Target: Esterase, from Lactobacillales (possibly one domain of it), numbered straight along the chain shown: MHFESRSHYSSNLGGEMEFNVYGHGGKIFLVFPSSGGSPNEYADFGMVSACQTFIDQGLVTFYTPNSFDNESWLAKDKSPHEMAAAHDAYDRYIVEELVPLIKYERNYYGALGVTGCSMGGLSCR
Starting design, a nanobody, numbered the same way and serving as the first baseline: QVQLQESGGGLVQPGGSLRLSCAASGDISSILLMGWYRQSPGKQRELVATINNDGDTDHVYSVKGRFTISRENAKNAWYLQMNSLKPEDTGVYYCHAMDEKYRFSWGQGTQVTVSS

Predicted starting complex, target first:
């Protein structure tokens, strides 16, 4: 199974963002972690293994970004304003940096699939 | 790092046209992808169009057939030709570039206002 552990600097978040890639073709899914989740969360829940045949056949590819919450998202002293700003920065990272990166490197101009690990049972169908 | 400077924004009536320009300087040999984003009042900045080093372009549905992205390699610049402008096209337009390390650089933005 094709797997990459990757990172790049994000100006929207002011730091390095990690993400994993599982696959080499097919339909592209962007899988968001639960709050505090890592790029490994989807695989840790067994969802990558459940989809392994489709991944190996080049039918699907998953991008699994980090939640980026250890410094800005889950800090216990943050006000509601500061938490909303952290949400906005993460959304900007996804829309302005990660999605364009995915579309560029995969030469992919179709709709990306979007899902999250908090859904508790996304299966490869 | 690459530096980006937009120009060509302004006030135009519905149905009018504008041509935005983005000049790049600095480490321009590392650029893999160039494009335009826009931010409408009260909304998040959204992708408008991109062009890669092979000249492949992509345009979001809402501007398809009205906007055309292009690149002039000799000048290290790229352009957004905007035709048949609508009030919903109003916003700040930013050029952007992605380098070989997948880092993004942004211009300061140029205001486009479509109003009767």
């Amino acid at each position: 199974m094709h797997f990459e552990s990757r990172s790049h600097y994000s100006s929207n978040l002011g730091g390095e963002m990690e993400f994993n890639v599982y696959g080499h073709g097919g339909k592209i899914f962007l899988v968001f972690p639960s709050s505090g989740g890592s790029p490994n969360e989807y695989a840790d829940f067994g969802m990558v293994s459940a989809c392994q045949t489709f991944i190996d056949q080049g039918l699907v590819t998953f991008y699994t970004p980090n939640s980026f919450d250890n410094e800005s998202w889950l800090a216990k002293d943050k006000s509601p304003h500061e938490m909303a700003a952290a949400h906005d920065a993460y959304d900007r990272y996804i829309v302005e940096e990660l999605v364009p990166l995915i579309k560029y490197e995969r030469n992919y101009y179709g709709a990306l699939g979007v899902t999250g690990c908090s859904m508790g049972g996304l299966s490869c169908r | 790092q690459v530096q980006l400077q937009e120009s060509g924004g302004g006030l135009v009536q519905p149905g009018g046209s504008l041509r935005l320009s983005c000049a790049a300087s600095g480490d321009i040999s590392s650029i893999l992808l160039m494009g335009w984003y826009r931010q409408s009042p009260g909304k998040q900045r959204e992708l408008v169009a991109t062009i890669n080093n092979d000249g492949d372009t992509d345009h979001v549905y809402s501007v398809k057939g009205r906007f055309t992205i292009s690149r002039e390699n000799a000048k290290n610049a790229w352009y957004l030709q905007m035709n048949s402008l609508k009030p919903e096209d109003t916003g700040v337009y930013y050029c952007h570039a992605m380098d070989e390390k997948y880092r993004f650089s942004w211009g300061q933005g140029t205001q486009v206002t479509v109003s009767s």

The structures here, and every effect on binding described from them, are computer predictions, not laboratory measurements.

Leu32 sits in the binder's CDR1 and rests against the target's Tyr104. What does the swap Leu32 to Phe do?

Prediction: The swap is predicted to impair binding severely, so the baseline stays as it is. The model finds no placement it can trust, which leaves no new contacts to read. A likely reason is size: Phe brings a bulkier, flat ring to a spot that held a compact aliphatic chain.

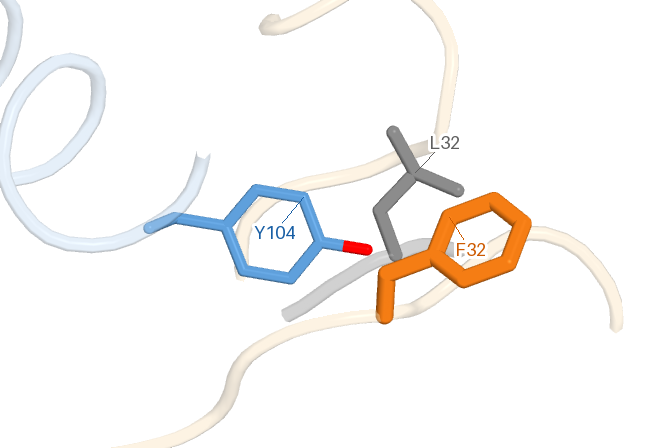
Close-up of Leu32 to Phe, with the old side chain in gray, the new one in orange and the target's Tyr104 in blue. Dashes in these pictures mark polar contacts in a single prediction; some don't hold up in repeat predictions, and the text doesn't count them.

The same CDR1 residue, Leu32, still lies on the target's Tyr104 in the baseline. What if the swap is Leu32 to Tyr?

Prediction: The predicted effect is strongly negative, and the baseline is kept. Again the variant has no dependable pose. Tyr is as bulky as Phe and adds a polar hydroxyl, so the loss fits the idea that a large ring is poorly accommodated here.

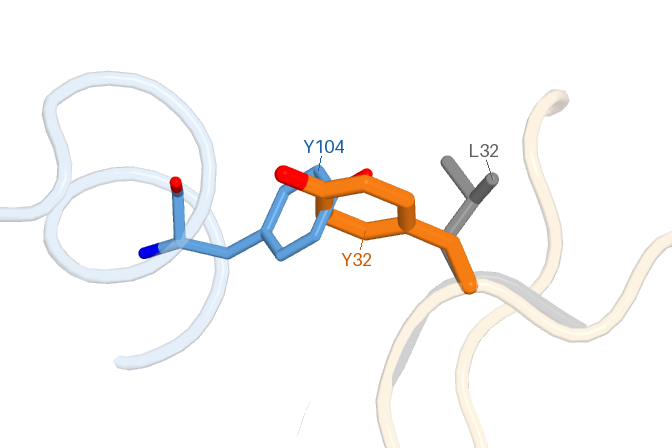
Close-up of Leu32 to Tyr, the variant laid onto the baseline's pose, with the target's Tyr104.

Tyr102, in CDR3, packs against the target's His8, Leu101 and Tyr104, and its backbone hydrogen-bonds to His8. What follows from the swap Tyr102 to Phe?

Prediction: Binding is predicted to be impaired by a wide margin; the baseline does not change. No reliable pose emerges for Phe102. The swap removes only a hydroxyl, and the hydrogen bond to His8 comes from the backbone, so the baseline's contacts don't really explain so large a drop.

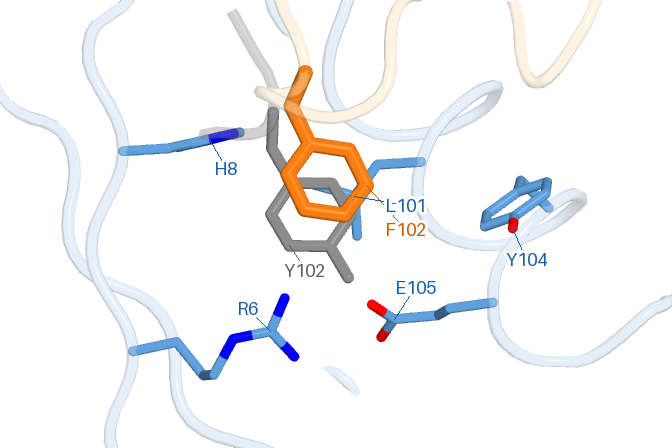
Close-up of Tyr102 to Phe, with the target's Arg6, His8, Leu101, Tyr104 and Glu105.

In CDR2, the binder's Asp58 packs against the target's Tyr109. How does the swap Asp58 to His fare?

Prediction: This variant is predicted to bind far less well than the baseline, which carries on unchanged. The modelled complex is too uncertain to assign contacts to His58. One plausible factor is charge, since His replaces an acid with a ring that is neutral or positive.

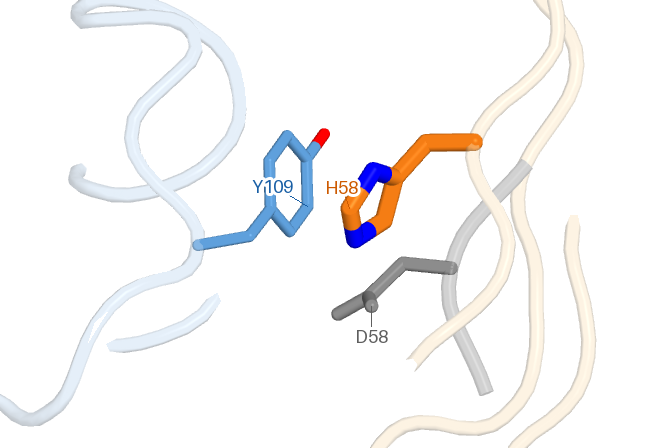
Close-up of Asp58 to His, with the target's Tyr109.

Met98, in CDR3, nestles against the target's Leu101 and Tyr104. What is the effect of the swap Met98 to Leu?

Prediction: The swap is predicted to impair binding greatly, and the baseline remains. The prediction offers no firm position for Leu98. Both side chains are hydrophobic, so greasiness alone cannot account for the result; the longer, more flexible Met may simply suit this spot better, but the contacts do not settle it.

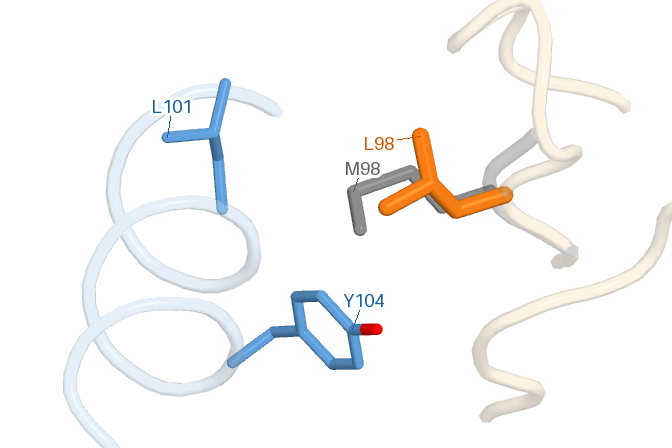
Close-up of Met98 to Leu, the variant laid onto the baseline's pose, with the target's Leu101 and Tyr104.

Ile31 is in CDR1, next to Leu32, but has no steady contact with the target. What does the swap Ile31 to Leu change?

Prediction: Next to nothing: the predicted effect is neutral, and the baseline is retained. Leu31 makes no steady contact either. Exchanging one aliphatic side chain for another of equal size, away from the target, would be expected to matter little.

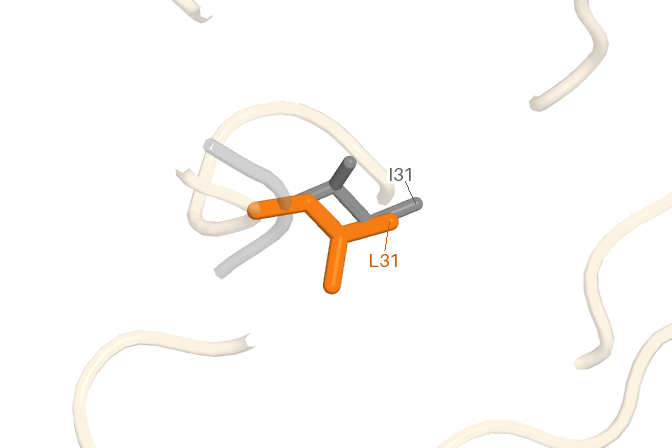
Close-up of Ile31 to Leu, with no target residue near enough to be drawn.

Asp58 of CDR2, still packed on the target's Tyr109 in the baseline, can also lose its charge with little change in size. What does the swap Asp58 to Asn do?

Prediction: The predicted effect is heavily negative, leaving the baseline in place. No pose is clear enough to yield contacts. Because Asn nearly matches Asp in size but is neutral, this result suggests that the negative charge matters at position 58.

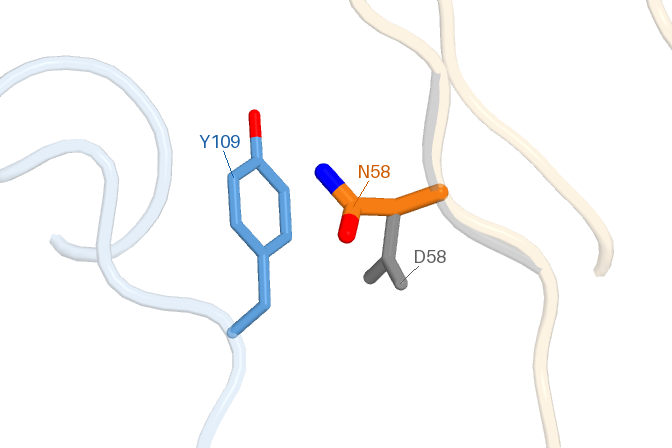
Close-up of Asp58 to Asn, the variant laid onto the baseline's pose, with the target's Tyr109.

Arg103, in CDR3, lies along the target's Tyr9. What comes of the swap Arg103 to His?

Prediction: Binding is predicted to suffer badly, and the baseline holds. The model cannot place this variant with confidence. His is shorter than Arg and less firmly charged, so it may not cover Tyr9 in the same way.

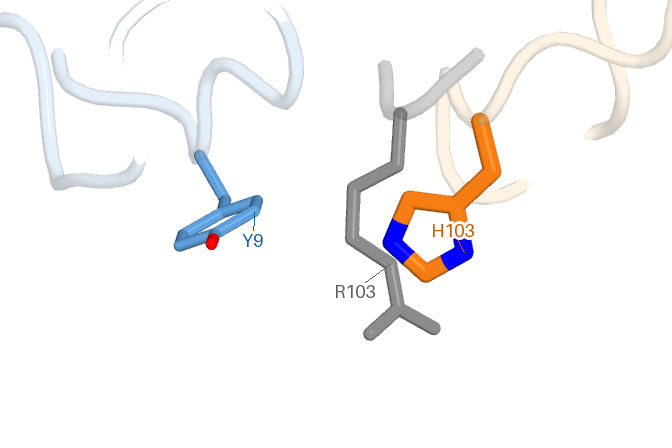
Close-up of Arg103 to His, with the target's Tyr9.

Asp58 of CDR2 touches the target's Tyr109, and this time the acid is kept but lengthened. What does the swap Asp58 to Glu do?

Prediction: The swap is predicted to improve binding, and the variant with Glu58 becomes the new baseline. Glu58 forms a salt bridge with the target's Lys103. Elsewhere, the binder's Asp56 now packs on Tyr109 and its His96 on Glu96. Probably the longer side chain keeps the negative charge while bringing it within reach of a positive partner.

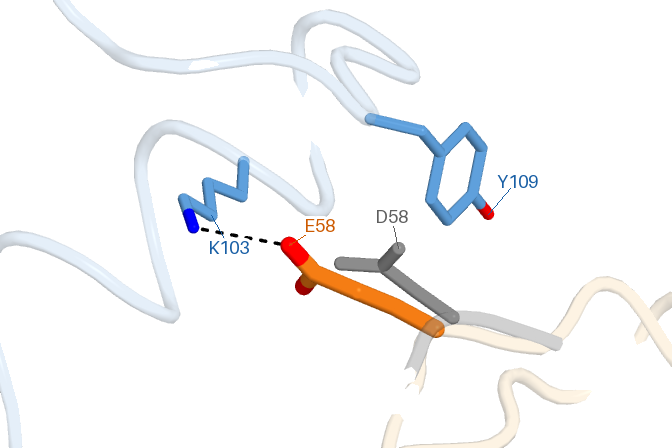
Close-up of Asp58 to Glu, with the target's Lys103 and Tyr109.

Asn53, also in CDR2, only grazes the target's Tyr104 in the new baseline. What happens with the swap Asn53 to Tyr?

Prediction: This variant is predicted to bind less well, a clear loss though not among the most severe, so the Glu58 baseline stands. Tyr53 finds no steady contact, and the binder's Asp56 loses its hold on the target's Tyr109. The larger ring may disturb the loop around it without gaining a partner.

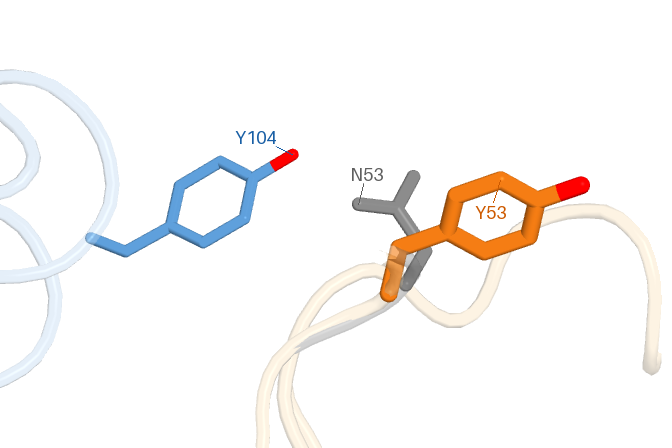
Close-up of Asn53 to Tyr, with the target's Tyr104.

Asp56, in CDR2, packs against the target's Tyr109. What is the result of the swap Asp56 to Leu?

Prediction: Binding is predicted to stay about level, and the baseline keeps Asp56. Leu56 still packs on Tyr109, while the neighboring Asn53 gains a hydrogen bond to Tyr104. The contact with Tyr109 seems not to depend on charge, as a hydrophobic side chain can also lie against an aromatic ring.

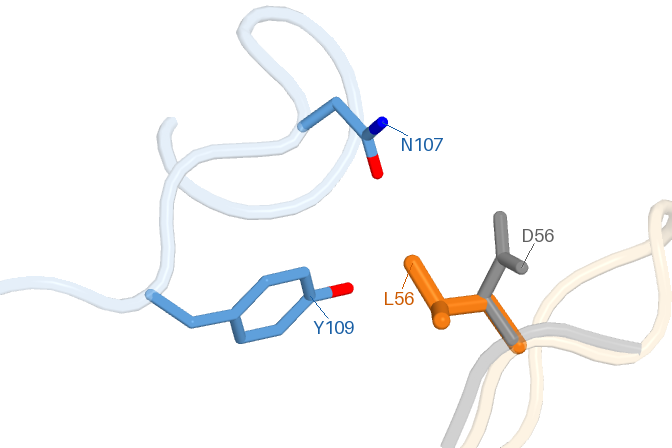
Close-up of Asp56 to Leu, with the target's Asn107 and Tyr109.

Asn52 of CDR2 packs on the target's Tyr104 and hydrogen-bonds to Tyr109. What does the swap Asn52 to Gln bring?

Prediction: The predicted effect is negative, and large; the baseline is untouched. No trustworthy arrangement is found for Gln52. Since Gln carries the same amide on a longer chain, length is the likely problem, not polarity.

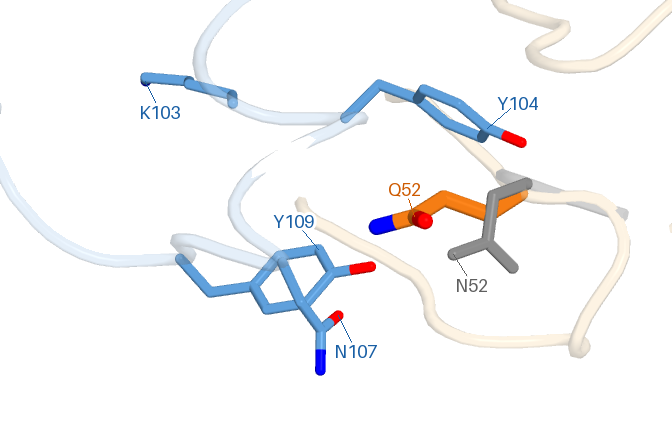
Close-up of Asn52 to Gln, the variant laid onto the baseline's pose, with the target's Lys103, Tyr104, Asn107 and Tyr109.

Asp54, in CDR2, has no steady contact with the target. What does the swap Asp54 to Arg do?

Prediction: The variant is predicted to bind better, and with both Glu58 and Arg54 it becomes the baseline. The side chain of Arg54 hydrogen-bonds to the backbone of the target's Tyr104 and packs on that residue. The binder's Asn53 also hydrogen-bonds to and packs on Tyr104, though Tyr102 gives up its packing there. Arg's longer reach plausibly turns an idle position into a working one.

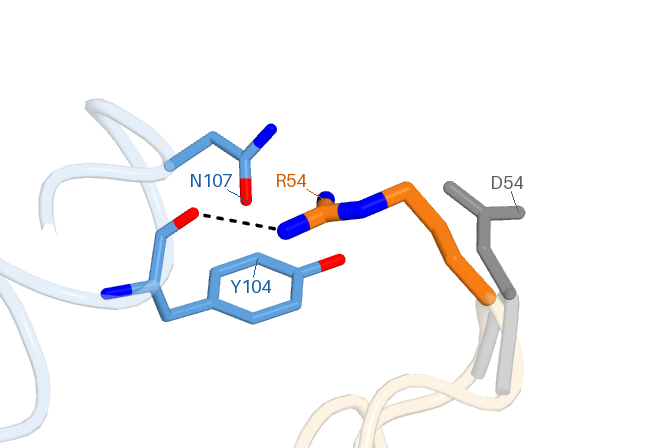
Close-up of Asp54 to Arg, with the target's Tyr104 and Asn107.

Phe104, in CDR3, sits against the target's Glu97 and Pro100. What follows from the swap Phe104 to Arg?

Prediction: Binding is predicted to be impaired severely, so the baseline stays. The binder adopts a different pose, in which the Arg104 side chain hydrogen-bonds to Asn107 and to the backbone of Lys103 and Tyr108, and packs on Asn107 and Tyr109. These new polar contacts apparently do not make up for losing the original placement, with its aromatic ring on Pro100.

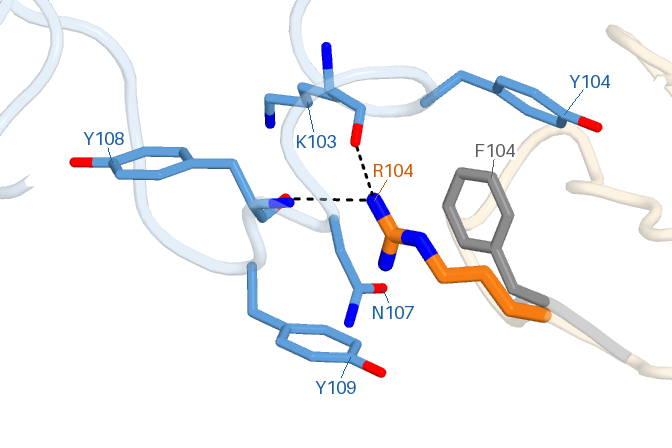
Close-up of Phe104 to Arg, the old binder laid onto the new pose, with the target's Lys103, Tyr104, Asn107, Tyr108 and Tyr109.

Glu58, in CDR2, makes only light contact with the target's Lys103 and Tyr109 in the current baseline. What does the swap Glu58 to Trp do?

Prediction: The swap is predicted to impair binding strongly, and the baseline is kept. Trp58 does pack on Lys103 and Tyr109, and the binder's Tyr37 reaches Glu96. But Asn53 loses both its hydrogen bond and its packing on Tyr104, and Arg54 loses its packing there. A bulky, uncharged ring likely gains its own contacts at its neighbors' expense.

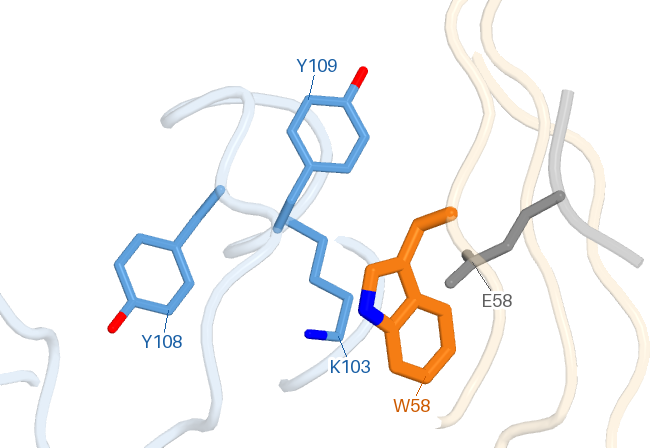
Close-up of Glu58 to Trp, with the target's Lys103, Tyr108 and Tyr109.

The best design overall is therefore the starting nanobody with two swaps, Asp58 to Glu and Asp54 to Arg. It is predicted to bind far better than the start, though confidence in its modelled interface is only moderate.

Best design: QVQLQESGGGLVQPGGSLRLSCAASGDISSILLMGWYRQSPGKQRELVATINNRGDTEHVYSVKGRFTISRENAKNAWYLQMNSLKPEDTGVYYCHAMDEKYRFSWGQGTQVTVSS

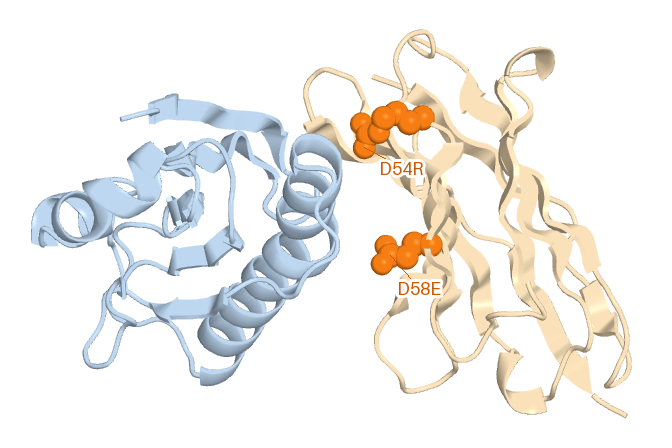
The whole complex, target in pale blue and binder in pale orange, with the side chains that differ from the start as orange spheres.

What does this target want from a binder? The predictions favor covering its Tyr104 closely. Leu32, Asn52, Asn53 and Met98 all touch that residue, and every replacement tried at these positions is predicted to hurt: larger rings at 32 and 53, a longer amide at 52, Leu at 98. Position 54 favors a long, positive Arg over Asp.

At position 58, the predictions favor an acid, with Glu ahead of Asp. Neutral or aromatic replacements are best avoided, although the salt bridge to Lys103 seen when Glu58 arrives is only a light contact in the best design.

In CDR3, they favor keeping Tyr102 near His8 and Leu101, Arg103 on Tyr9, and aromatic Phe104 on Glu97 and Pro100. Why Phe fails at 102 remains unclear. Positions 31 and 56 look tolerant, on one swap each. The binder's Arg45, which forms a salt bridge with Glu96, looks worth keeping, but no swap tests it.